A tryptophan on one of the target's helices sits at the heart of this binding site, with acidic side chains around it and a glutamine-glycine loop nearby. The target is a Knr4/Smi1-like domain-containing protein from Actinomycetes, and the binder is an 84-residue helical minibinder. All structures and outcomes here are computed, and none has been checked by experiment.

Target sequence: MYMSFMDDLANPLIEQGLVDPRAVQGCSDAEITALMQAQGVTSVPHAYYEFLRFGGRNPYWLTHSGEWDYDWLIEAKDLAREIVEDDNRDFADFEGSFVFQTHQGYMFYYFRPADLMSRDPHFWIYKETRQPEDSGMVFTEWLRELADSLPTAIAVRKRLGIE

Starting binder: METIQLKRLKRYKKNVFKGKISADKLLDEIINNIDADEEKIEEIVREFIKKYIKNKEKQEHFFENLLNVIFAFIKSEKEEKEKQ

Co-folded model of the target and the binder:
Amino acid sequence: MYMSFMDDLANPLIEQGLVDPRAVQGCSDAEITALMQAQGVTSVPHAYYEFLRFGGRNPYWLTHSGEWDYDWLIEAKDLAREIVEDDNRDFADFEGSFVFQTHQGYMFYYFRPADLMSRDPHFWIYKETRQPEDSGMVFTEWLRELADSLPTAIAVRKRLGIE
Amino acid sequence: METIQLKRLKRYKKNVFKGKISADKLLDEIINNIDADEEKIEEIVREFIKKYIKNKEKQEHFFENLLNVIFAFIKSEKEEKEKQ
Repeated sequence: MYMSFMDDLANPLIEQGLVDPRAVQGCSDAEITALMQAQGVTSVPHAYYEFLRFGGRNPYWLTHSGEWDYDWLIEAKDLAREIVEDDNRDFADFEGSFVFQTHQGYMFYYFRPADLMSRDPHFWIYKETRQPEDSGMVFTEWLRELADSLPTAIAVRKRLGIE
Repeated sequence: METIQLKRLKRYKKNVFKGKISADKLLDEIINNIDADEEKIEEIVREFIKKYIKNKEKQEHFFENLLNVIFAFIKSEKEEKEKQ
């Protein structure tokens, strides 16, 4: 019996009642192609592609932190350009990258051009006023951390009345 | 000249509202109410979010995140005035 990484990640969350399975919405192949075209790349890492297909269209079932839904990511590289240029840096180093999450207008996560053909590469982090840095994690490790943190994140939001 | 927090707010609101012209008025409303209590600021932000963002889940997400960016801006502006 074979189960994908995404099934292994999501099924326990659904069984525990932490994730509504109706909220897990994947992108089509055509949508992912459009996203790659919008960001000027011809590939994304295999693990990220599988995430998009499984439940990456509107990924707020996994975390409310950061902006990384399909509609946002169509324009996320423009935001990344603004962050880098307002930081007085040349965006040329990032033109071939794929931006997969931003946060509150000051930071973004990305895959470098050299990493777009990898199956599950480390992702990189840009924060305003800071040098770009290797996250130290492959993409699937980060997804596992999000899943592992979800019970605590839900409890905190309930305590603060945020839902 | 512009502070880091003002630049950040301008970038974020532009991307949250997809560059819609009437959403540019949010900054003016925040500045005009910079001394108001937090409840008034929350009311202003919620009205802009509801007007320009139709998906309910995204309304909630962007309300939380935009409000945080706005309060960081307000704090920064008040600190600059106190230094003068």

That tryptophan is the target's Trp72. In the starting model, the binder's helix 1 lies across it and reaches the target's Gln104 and Gly105, along with its acidic Glu82 and Asp86. The binder's helix 4 meets Trp72, Gln104 and the target loop running from Asn58 to Asp69. Each round makes one or more substitutions in the current lead, which is initially the starting binder, and is judged against that lead.

Round 1 makes I4R in helix 1, where the isoleucine only grazes the target's Glu128 and Thr129. Computed binding is essentially unchanged, and the substitution is not kept. The arginine rests against both residues and forms a salt bridge with the target's Asp87. Such a charge pair at the edge of a site may gain little over being solvated by water.

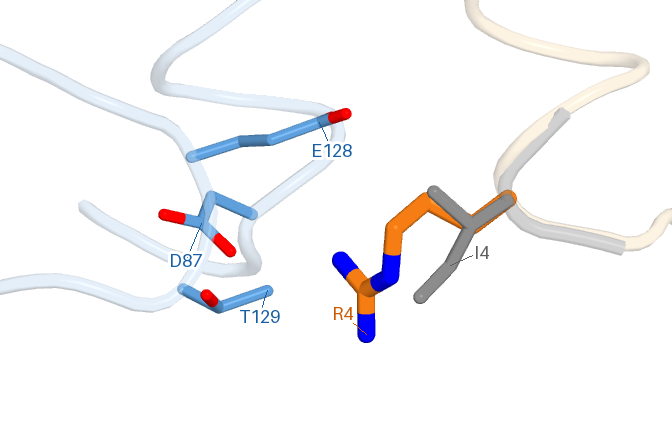
I4R beside the target's Asp87, Glu128 and Thr129, with the old side chain in gray, the new one in orange and target residues in blue. Dashes in these pictures mark polar contacts in a single prediction; only those that persist from model to model count as bonds in the text.

Round 2 combines E57G+Q59H+H61F in helix 4. Glu57 hydrogen-bonds to the target's Asn58 and touches its Tyr60, while Gln59 has no lasting contact. His61 lies against the same tyrosine and hydrogen-bonds to the target backbone at His64 and Gly66. The modelled interaction gets much weaker, and no reliable bound arrangement emerges. Glycine may loosen the helix and phenylalanine cannot make histidine's hydrogen bonds, but the effects cannot be separated.

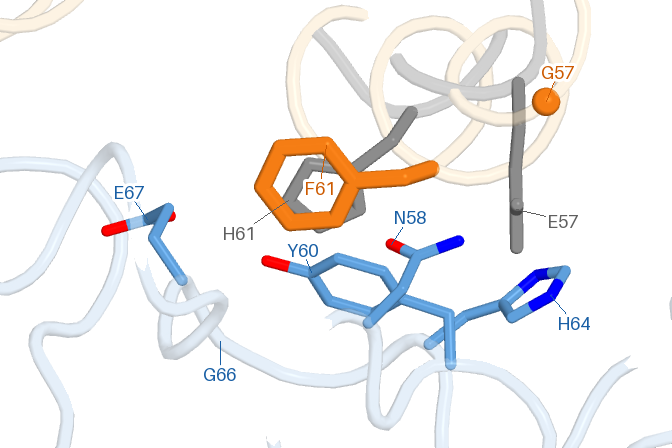
H61F and E57G with the target's Asn58, Tyr60, His64, Gly66 and Glu67.

Round 3 tries K13G, at a helix 1 lysine that makes no consistent contact with the target. Computed binding goes up, and this design becomes the current lead. The glycine makes no such contact either, so the interface offers no direct explanation. An effect on the shape or flexibility of helix 1 is possible.

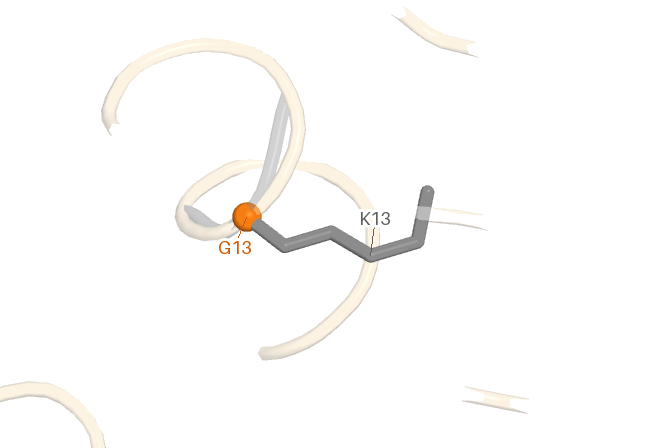
K13G, with no target residue near enough to be drawn.

Round 4 brings N15I+K18R+N65F. Asn15 in helix 1 touches the target's Trp72 and Leu79, Lys18 in the following loop pairs with its Glu75, and Asn65 in helix 4 hydrogen-bonds to its Gln104. The set is predicted to be very damaging. Ile15 adds contact with the target's Glu67, Arg18 switches to its Asp69 and Trp72, and Phe65 lies against its His64, Ser65 and Gln104. Both position 65 and the binder's unchanged Arg8 lose their hydrogen bonds to Gln104, a plausible cost that cannot be pinned on one substitution.

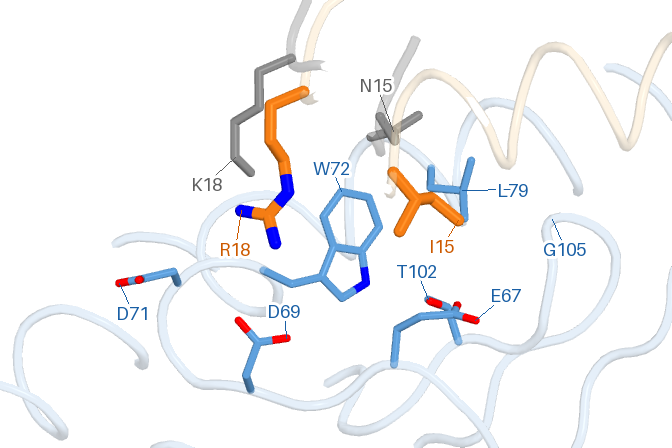
N15I and K18R among target residues including Glu67, Asp69, Trp72 and Leu79.

Round 5 tests R8K in helix 1. The arginine hydrogen-bonds to both the side chain and the backbone of the target's Gln104, and lies against its Gly105 and Tyr106. By the model, the variant is far less likely to bind. Lysine keeps the positive charge and the packing but loses the hydrogen bonds. This suggests that the position depends on arginine's flat guanidinium group, which can donate in several directions at once.

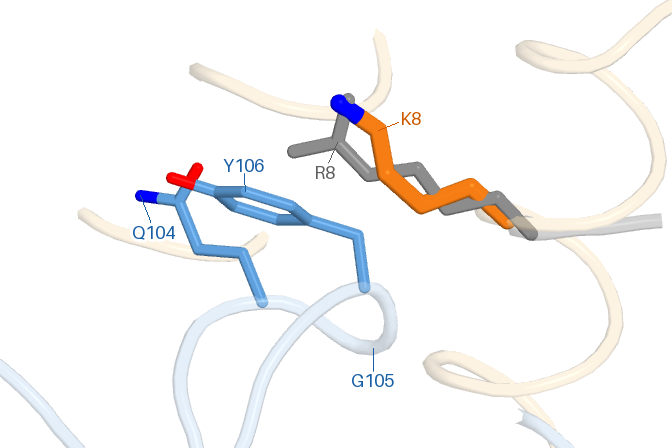
R8K next to the target's Gln104, Gly105 and Tyr106.

In round 6, F62V replaces a helix 4 phenylalanine that rests on the target's Trp72. The substitution is predicted to be harmful. Valine has no stable contact with the target, probably because it is too short to reach the indole ring. The binder's Arg8 also trades its Gln104 hydrogen bonds for a salt bridge to the target's Glu128, so the disturbance appears to spread to helix 1.

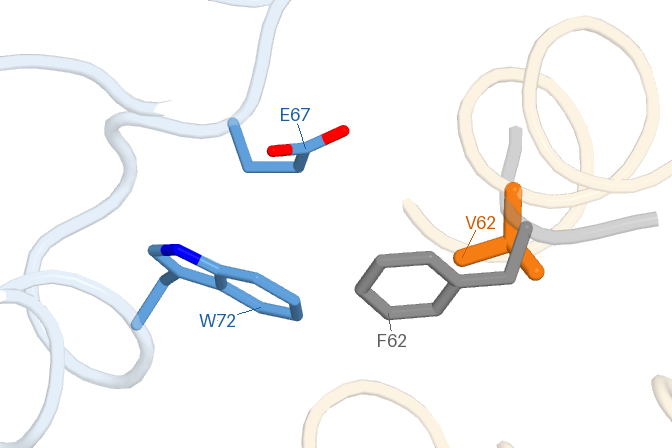
F62V with the target's Glu67 and Trp72.

Round 7 puts R8L at the arginine that bonds to the target's Gln104 and touches its Gly105 and Tyr106. Computed binding goes down. Leucine retains only the Tyr106 contact and, like lysine, makes no hydrogen bond to Gln104. The drop is smaller than with lysine, perhaps because the binder's Lys7 and Arg11 pick up salt bridges to the target's Glu128 and Glu82, respectively.

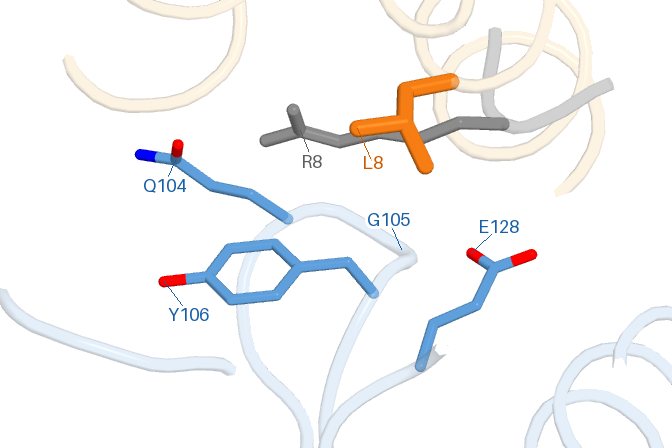
R8L with the target's Gln104, Gly105, Tyr106 and Glu128.

Round 8 introduces N15H in helix 1, where the asparagine sits against the target's Trp72 and Leu79. The change is predicted to be advantageous and joins K13G in the current lead. Histidine keeps those contacts, extends to the target's Asp78 and hydrogen-bonds to its Glu82. A ring with a polar edge seems well suited to a spot where hydrophobic surface borders acidic side chains.

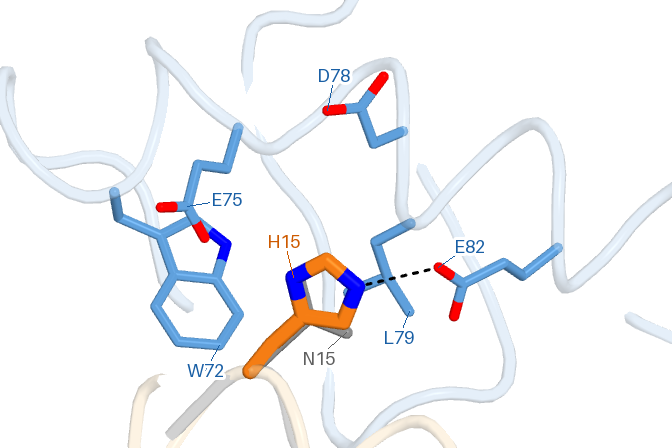
N15H among the target's Trp72, Glu75, Asp78, Leu79 and Glu82.

Round 9 follows with H15Y, replacing the histidine that touches the target's Trp72, Asp78 and Leu79 and bonds to its Glu82. The modelled interaction holds about level, so histidine stays. Tyrosine preserves the hydrogen bond and adds packing against the target's Glu75 and Glu82. Either ring apparently supplies what this spot needs, and the extra bulk brings no clear gain.

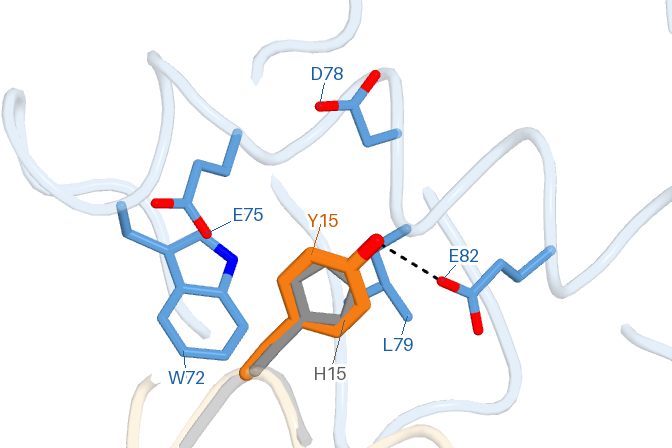
H15Y with the target's Trp72, Glu75, Asp78, Leu79 and Glu82.

Round 10 applies R8E+K58W+E64Q. Arg8 holds the target's Gln104 by hydrogen bonds, while in helix 4 Lys58 forms salt bridges with the target's Asp69 and Asp71, and Glu64 with its Arg157. Computed binding goes down sharply, and the model cannot place the binder with confidence. Removing positive charges and putting a carboxylate at position 8 is probably a poor match for this acidic surface, though the share of each substitution is unknown.

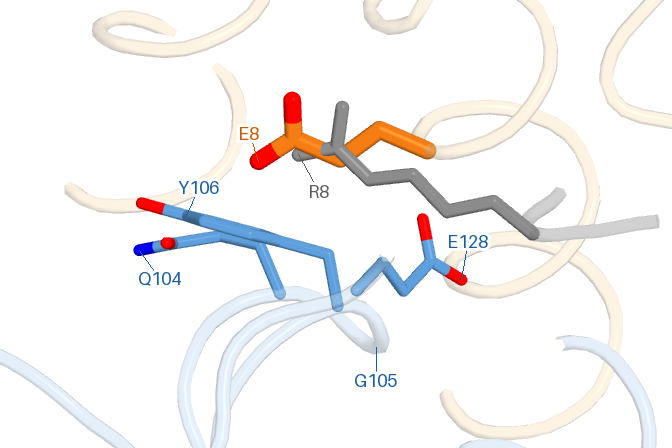
R8E near the target's Gln104, Gly105, Tyr106 and Glu128.

Round 11 makes E57Q in helix 4, whose glutamate hydrogen-bonds to the target's Asn58 and brushes its Tyr60. The substitution is predicted to be tolerated, with no real gain, and is not carried forward. Glutamine keeps the hydrogen bond and gives up the tyrosine contact. The negative charge here therefore seems dispensable.

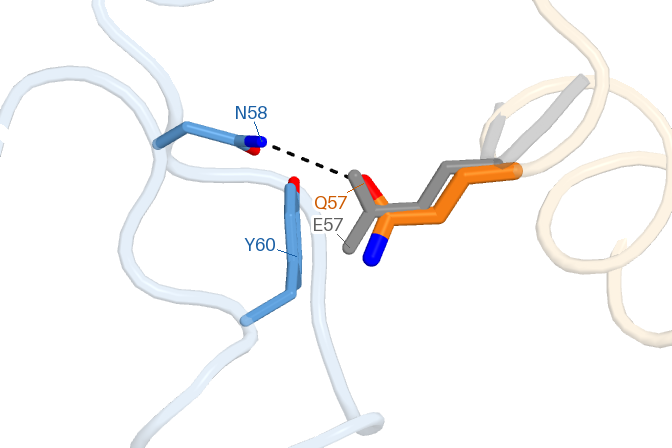
E57Q beside the target's Asn58 and Tyr60.

Round 12 groups I4R+L6A+H61F. In helix 1, Ile4 lightly touches the target's Glu128 and Thr129, and Leu6 has no regular partner on the target. In helix 4, His61 meets the target's Tyr60 and the backbone of its His64 and Gly66. The modelled interaction gets stronger, and all three substitutions enter the current lead.

Arg4 settles against the target's Glu128 and Thr129, Ala6 stays clear of the interface, and Phe61 exchanges the backbone hydrogen bonds for packing on the target's Tyr60 and Glu67. The binder's Lys18 gains a hydrogen bond to the target backbone at Asp71, while its Glu57 lets go of the target's Asn58. I4R alone made little difference earlier, so the other substitutions or the combination may be responsible. H61F was also part of round 2, and evidently does not always disrupt the modelled complex.

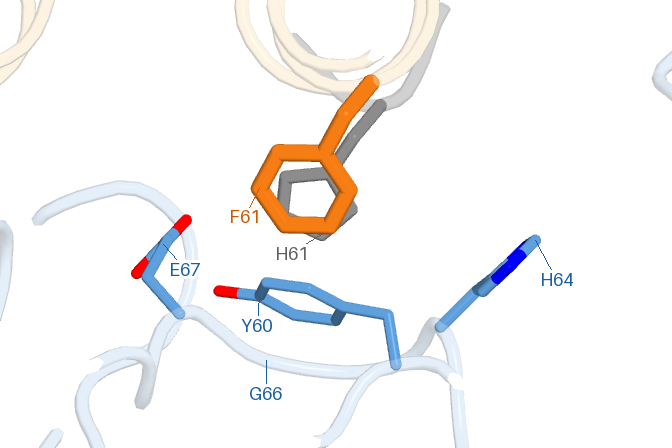
H61F with the target's Tyr60, His64, Gly66 and Glu67.

Round 13 tries H15D+K18S+E64M. In the current lead, His15 lies on the target's Trp72 and Leu79 and hydrogen-bonds to its Glu75 and Glu82. Lys18 engages the target's Asp71 and Glu75, and Glu64 touches its Ile162. The model rates this design much less likely to bind. The binder shifts position, Asp15 keeps only the Trp72 contact, and Ser18 and Met64 have no settled partners. Adding an acid and removing a lysine beside the target's carboxylates probably contributes, although neither change is tested alone.

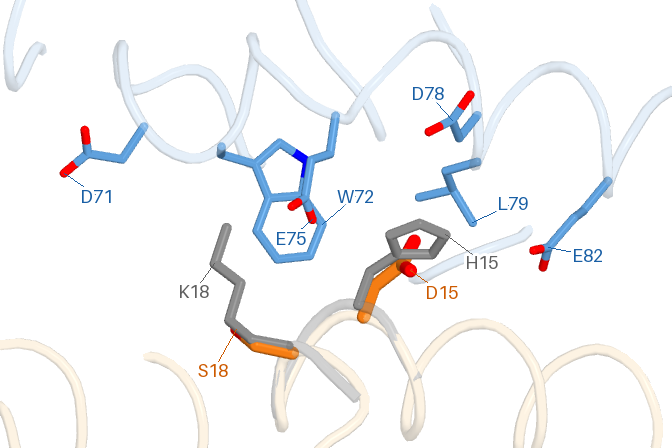
H15D and K18S with the target's Asp71, Trp72, Glu75, Asp78, Leu79 and Glu82.

Round 14 turns to Y12W in helix 1. The tyrosine hydrogen-bonds to the target's Glu67 and nestles among its Trp72, Gln104 and Gly105. This substitution is predicted to be highly damaging. Tryptophan keeps the same partners and a hydrogen bond to Glu67, though the binder's Lys18 loses its bond to the target's Asp71 backbone. These contacts do not account for so large a drop, and the bigger ring may simply fit the space badly.

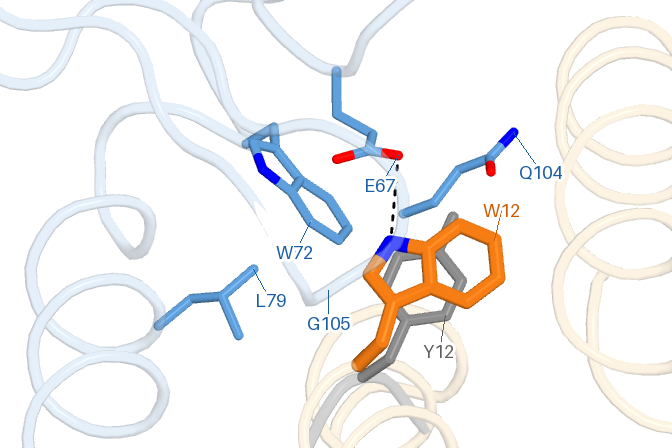
Y12W amid the target's Glu67, Trp72, Leu79, Gln104 and Gly105.

Round 15 combines R4K+F61V+E64A. Arg4 touches the target's Glu128 and Thr129, Phe61 its Tyr60 and Glu67, and Glu64 its Ile162. Together the changes are predicted to be harmless but no improvement, and the current lead stands. Lys4 still reaches the target's Glu128, Val61 contacts its Tyr60 and His64, and Ala64 loses touch with it. The binder's Glu57 and Lys58 move against Tyr60, which may help offset the smaller side chains.

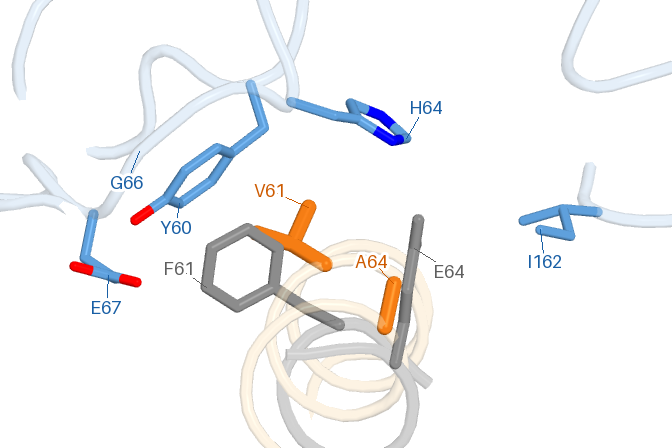
F61V and E64A with the target's Tyr60, His64, Gly66, Glu67 and Ile162.

Round 16 makes Y12S+H15I+F62E. All three original rings touch the target's Trp72, with Tyr12 also bonding to its Glu67, and His15 to its Glu75 and Glu82. Computed binding goes down steeply, leaving no trustworthy model of the complex. Stripping the aromatic cover from Trp72 while adding an acid is a likely cause. The result is consistent with F62V but isolates none of the three substitutions.

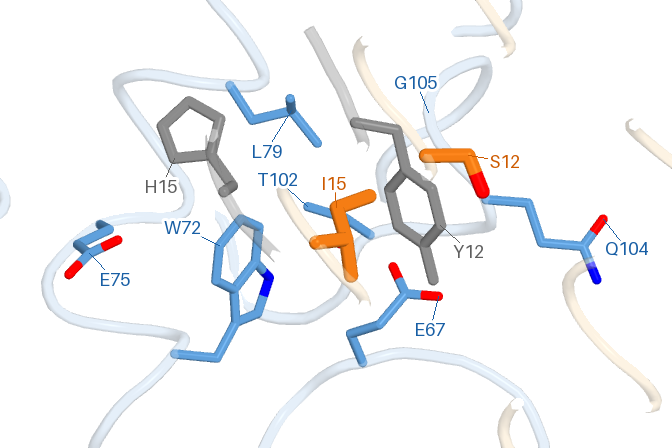
H15I and Y12S with target residues including Glu67, Trp72, Glu75, Leu79 and Gln104.

Round 17 applies R4M+R8M+Y12H along helix 1. Arg4 rests on the target's Glu128 and Thr129, Arg8 bonds to its Gln104, and Tyr12 bonds to its Glu67 beside Trp72. The modelled interaction becomes far weaker. Both methionines touch the target's Tyr106, and His12 still meets its Glu67, Trp72 and Gln104, but the hydrogen bonds from positions 8 and 12 are gone. The binder's Asn65 also releases Gln104. Packing apparently cannot stand in for this polar network, although the individual costs are unresolved.

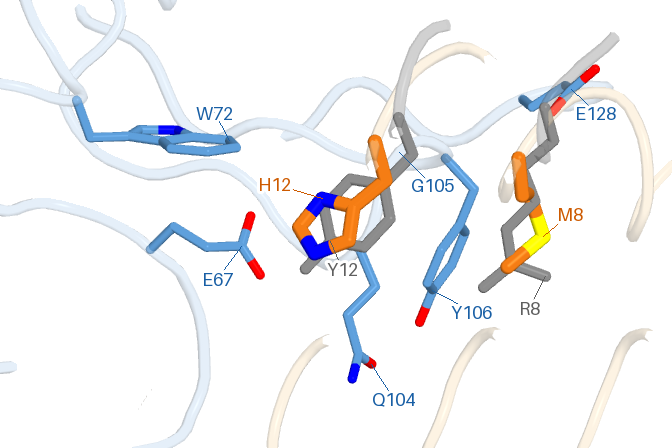
Y12H and R8M with the target's Glu67, Trp72, Gln104, Gly105, Tyr106 and Glu128.

Round 18 tests Y12L, at the tyrosine that bonds to the target's Glu67 and packs among its Trp72, Gln104 and Gly105. The substitution is predicted to be harmful, though less so than Y12W. Leucine keeps Trp72 and Gln104 but loses Glu67 and Gly105, and the binder's Asn65 takes up a hydrogen bond to Glu67. Since both a smaller and a larger residue fare worse, tyrosine probably offers the best match of shape and hydrogen bonding among those tried.

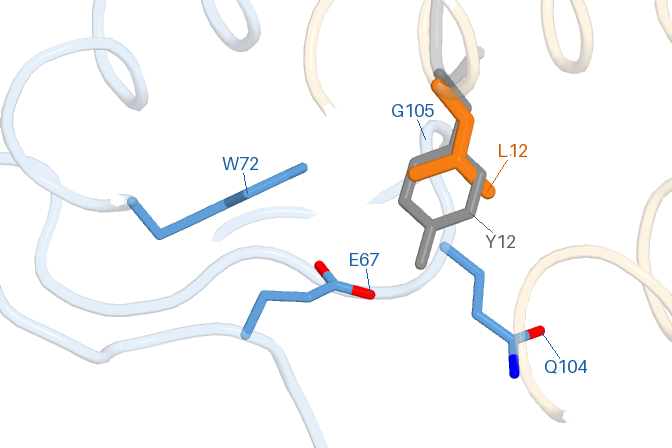
Y12L with the target's Glu67, Trp72, Gln104 and Gly105.

The best design overall is the one from round 12, carrying I4R+L6A+K13G+N15H+H61F. Its interface is modelled with confidence, and its predicted binding is far better than that of the starting binder.

Final binder: METRQAKRLKRYGKHVFKGKISADKLLDEIINNIDADEEKIEEIVREFIKKYIKNKEKQEFFFENLLNVIFAFIKSEKEEKEKQ

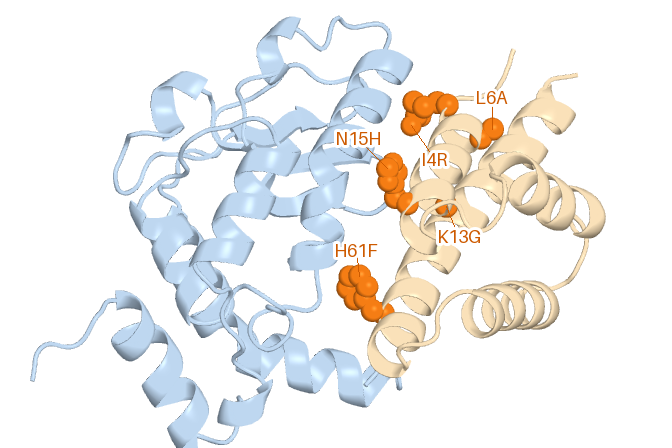
The whole final complex, with the target in pale blue, the binder in pale orange and the side chains that differ from the start as orange spheres.

The predictions favor a binder that surrounds the target's Trp72 with rings and satisfies the polar groups nearby. They prefer tyrosine at binder position 12, bonding to the target's Glu67, and phenylalanine at 62, reaching Trp72. At 15 they favor a ring that can hydrogen-bond to the target's Glu82, with histidine and tyrosine about equal. Arginine is preferred at 8, where it bonds to both the side chain and backbone of the target's Gln104.

Around this core, the binder's Arg11, Lys14, Lys18 and Lys58 pair with target acids, and its Asn65 bonds to Gln104, although none is tested individually. Binder positions 4, 57, 61 and 64 appear more forgiving, and glycine at 13 is favored for reasons the contacts do not reveal. The predictions argue against replacing Arg8, even with lysine, against enlarging or shrinking Tyr12, and against shortening Phe62. More tentatively, since the evidence comes from combined substitutions, they disfavor new acidic side chains facing this already acidic site.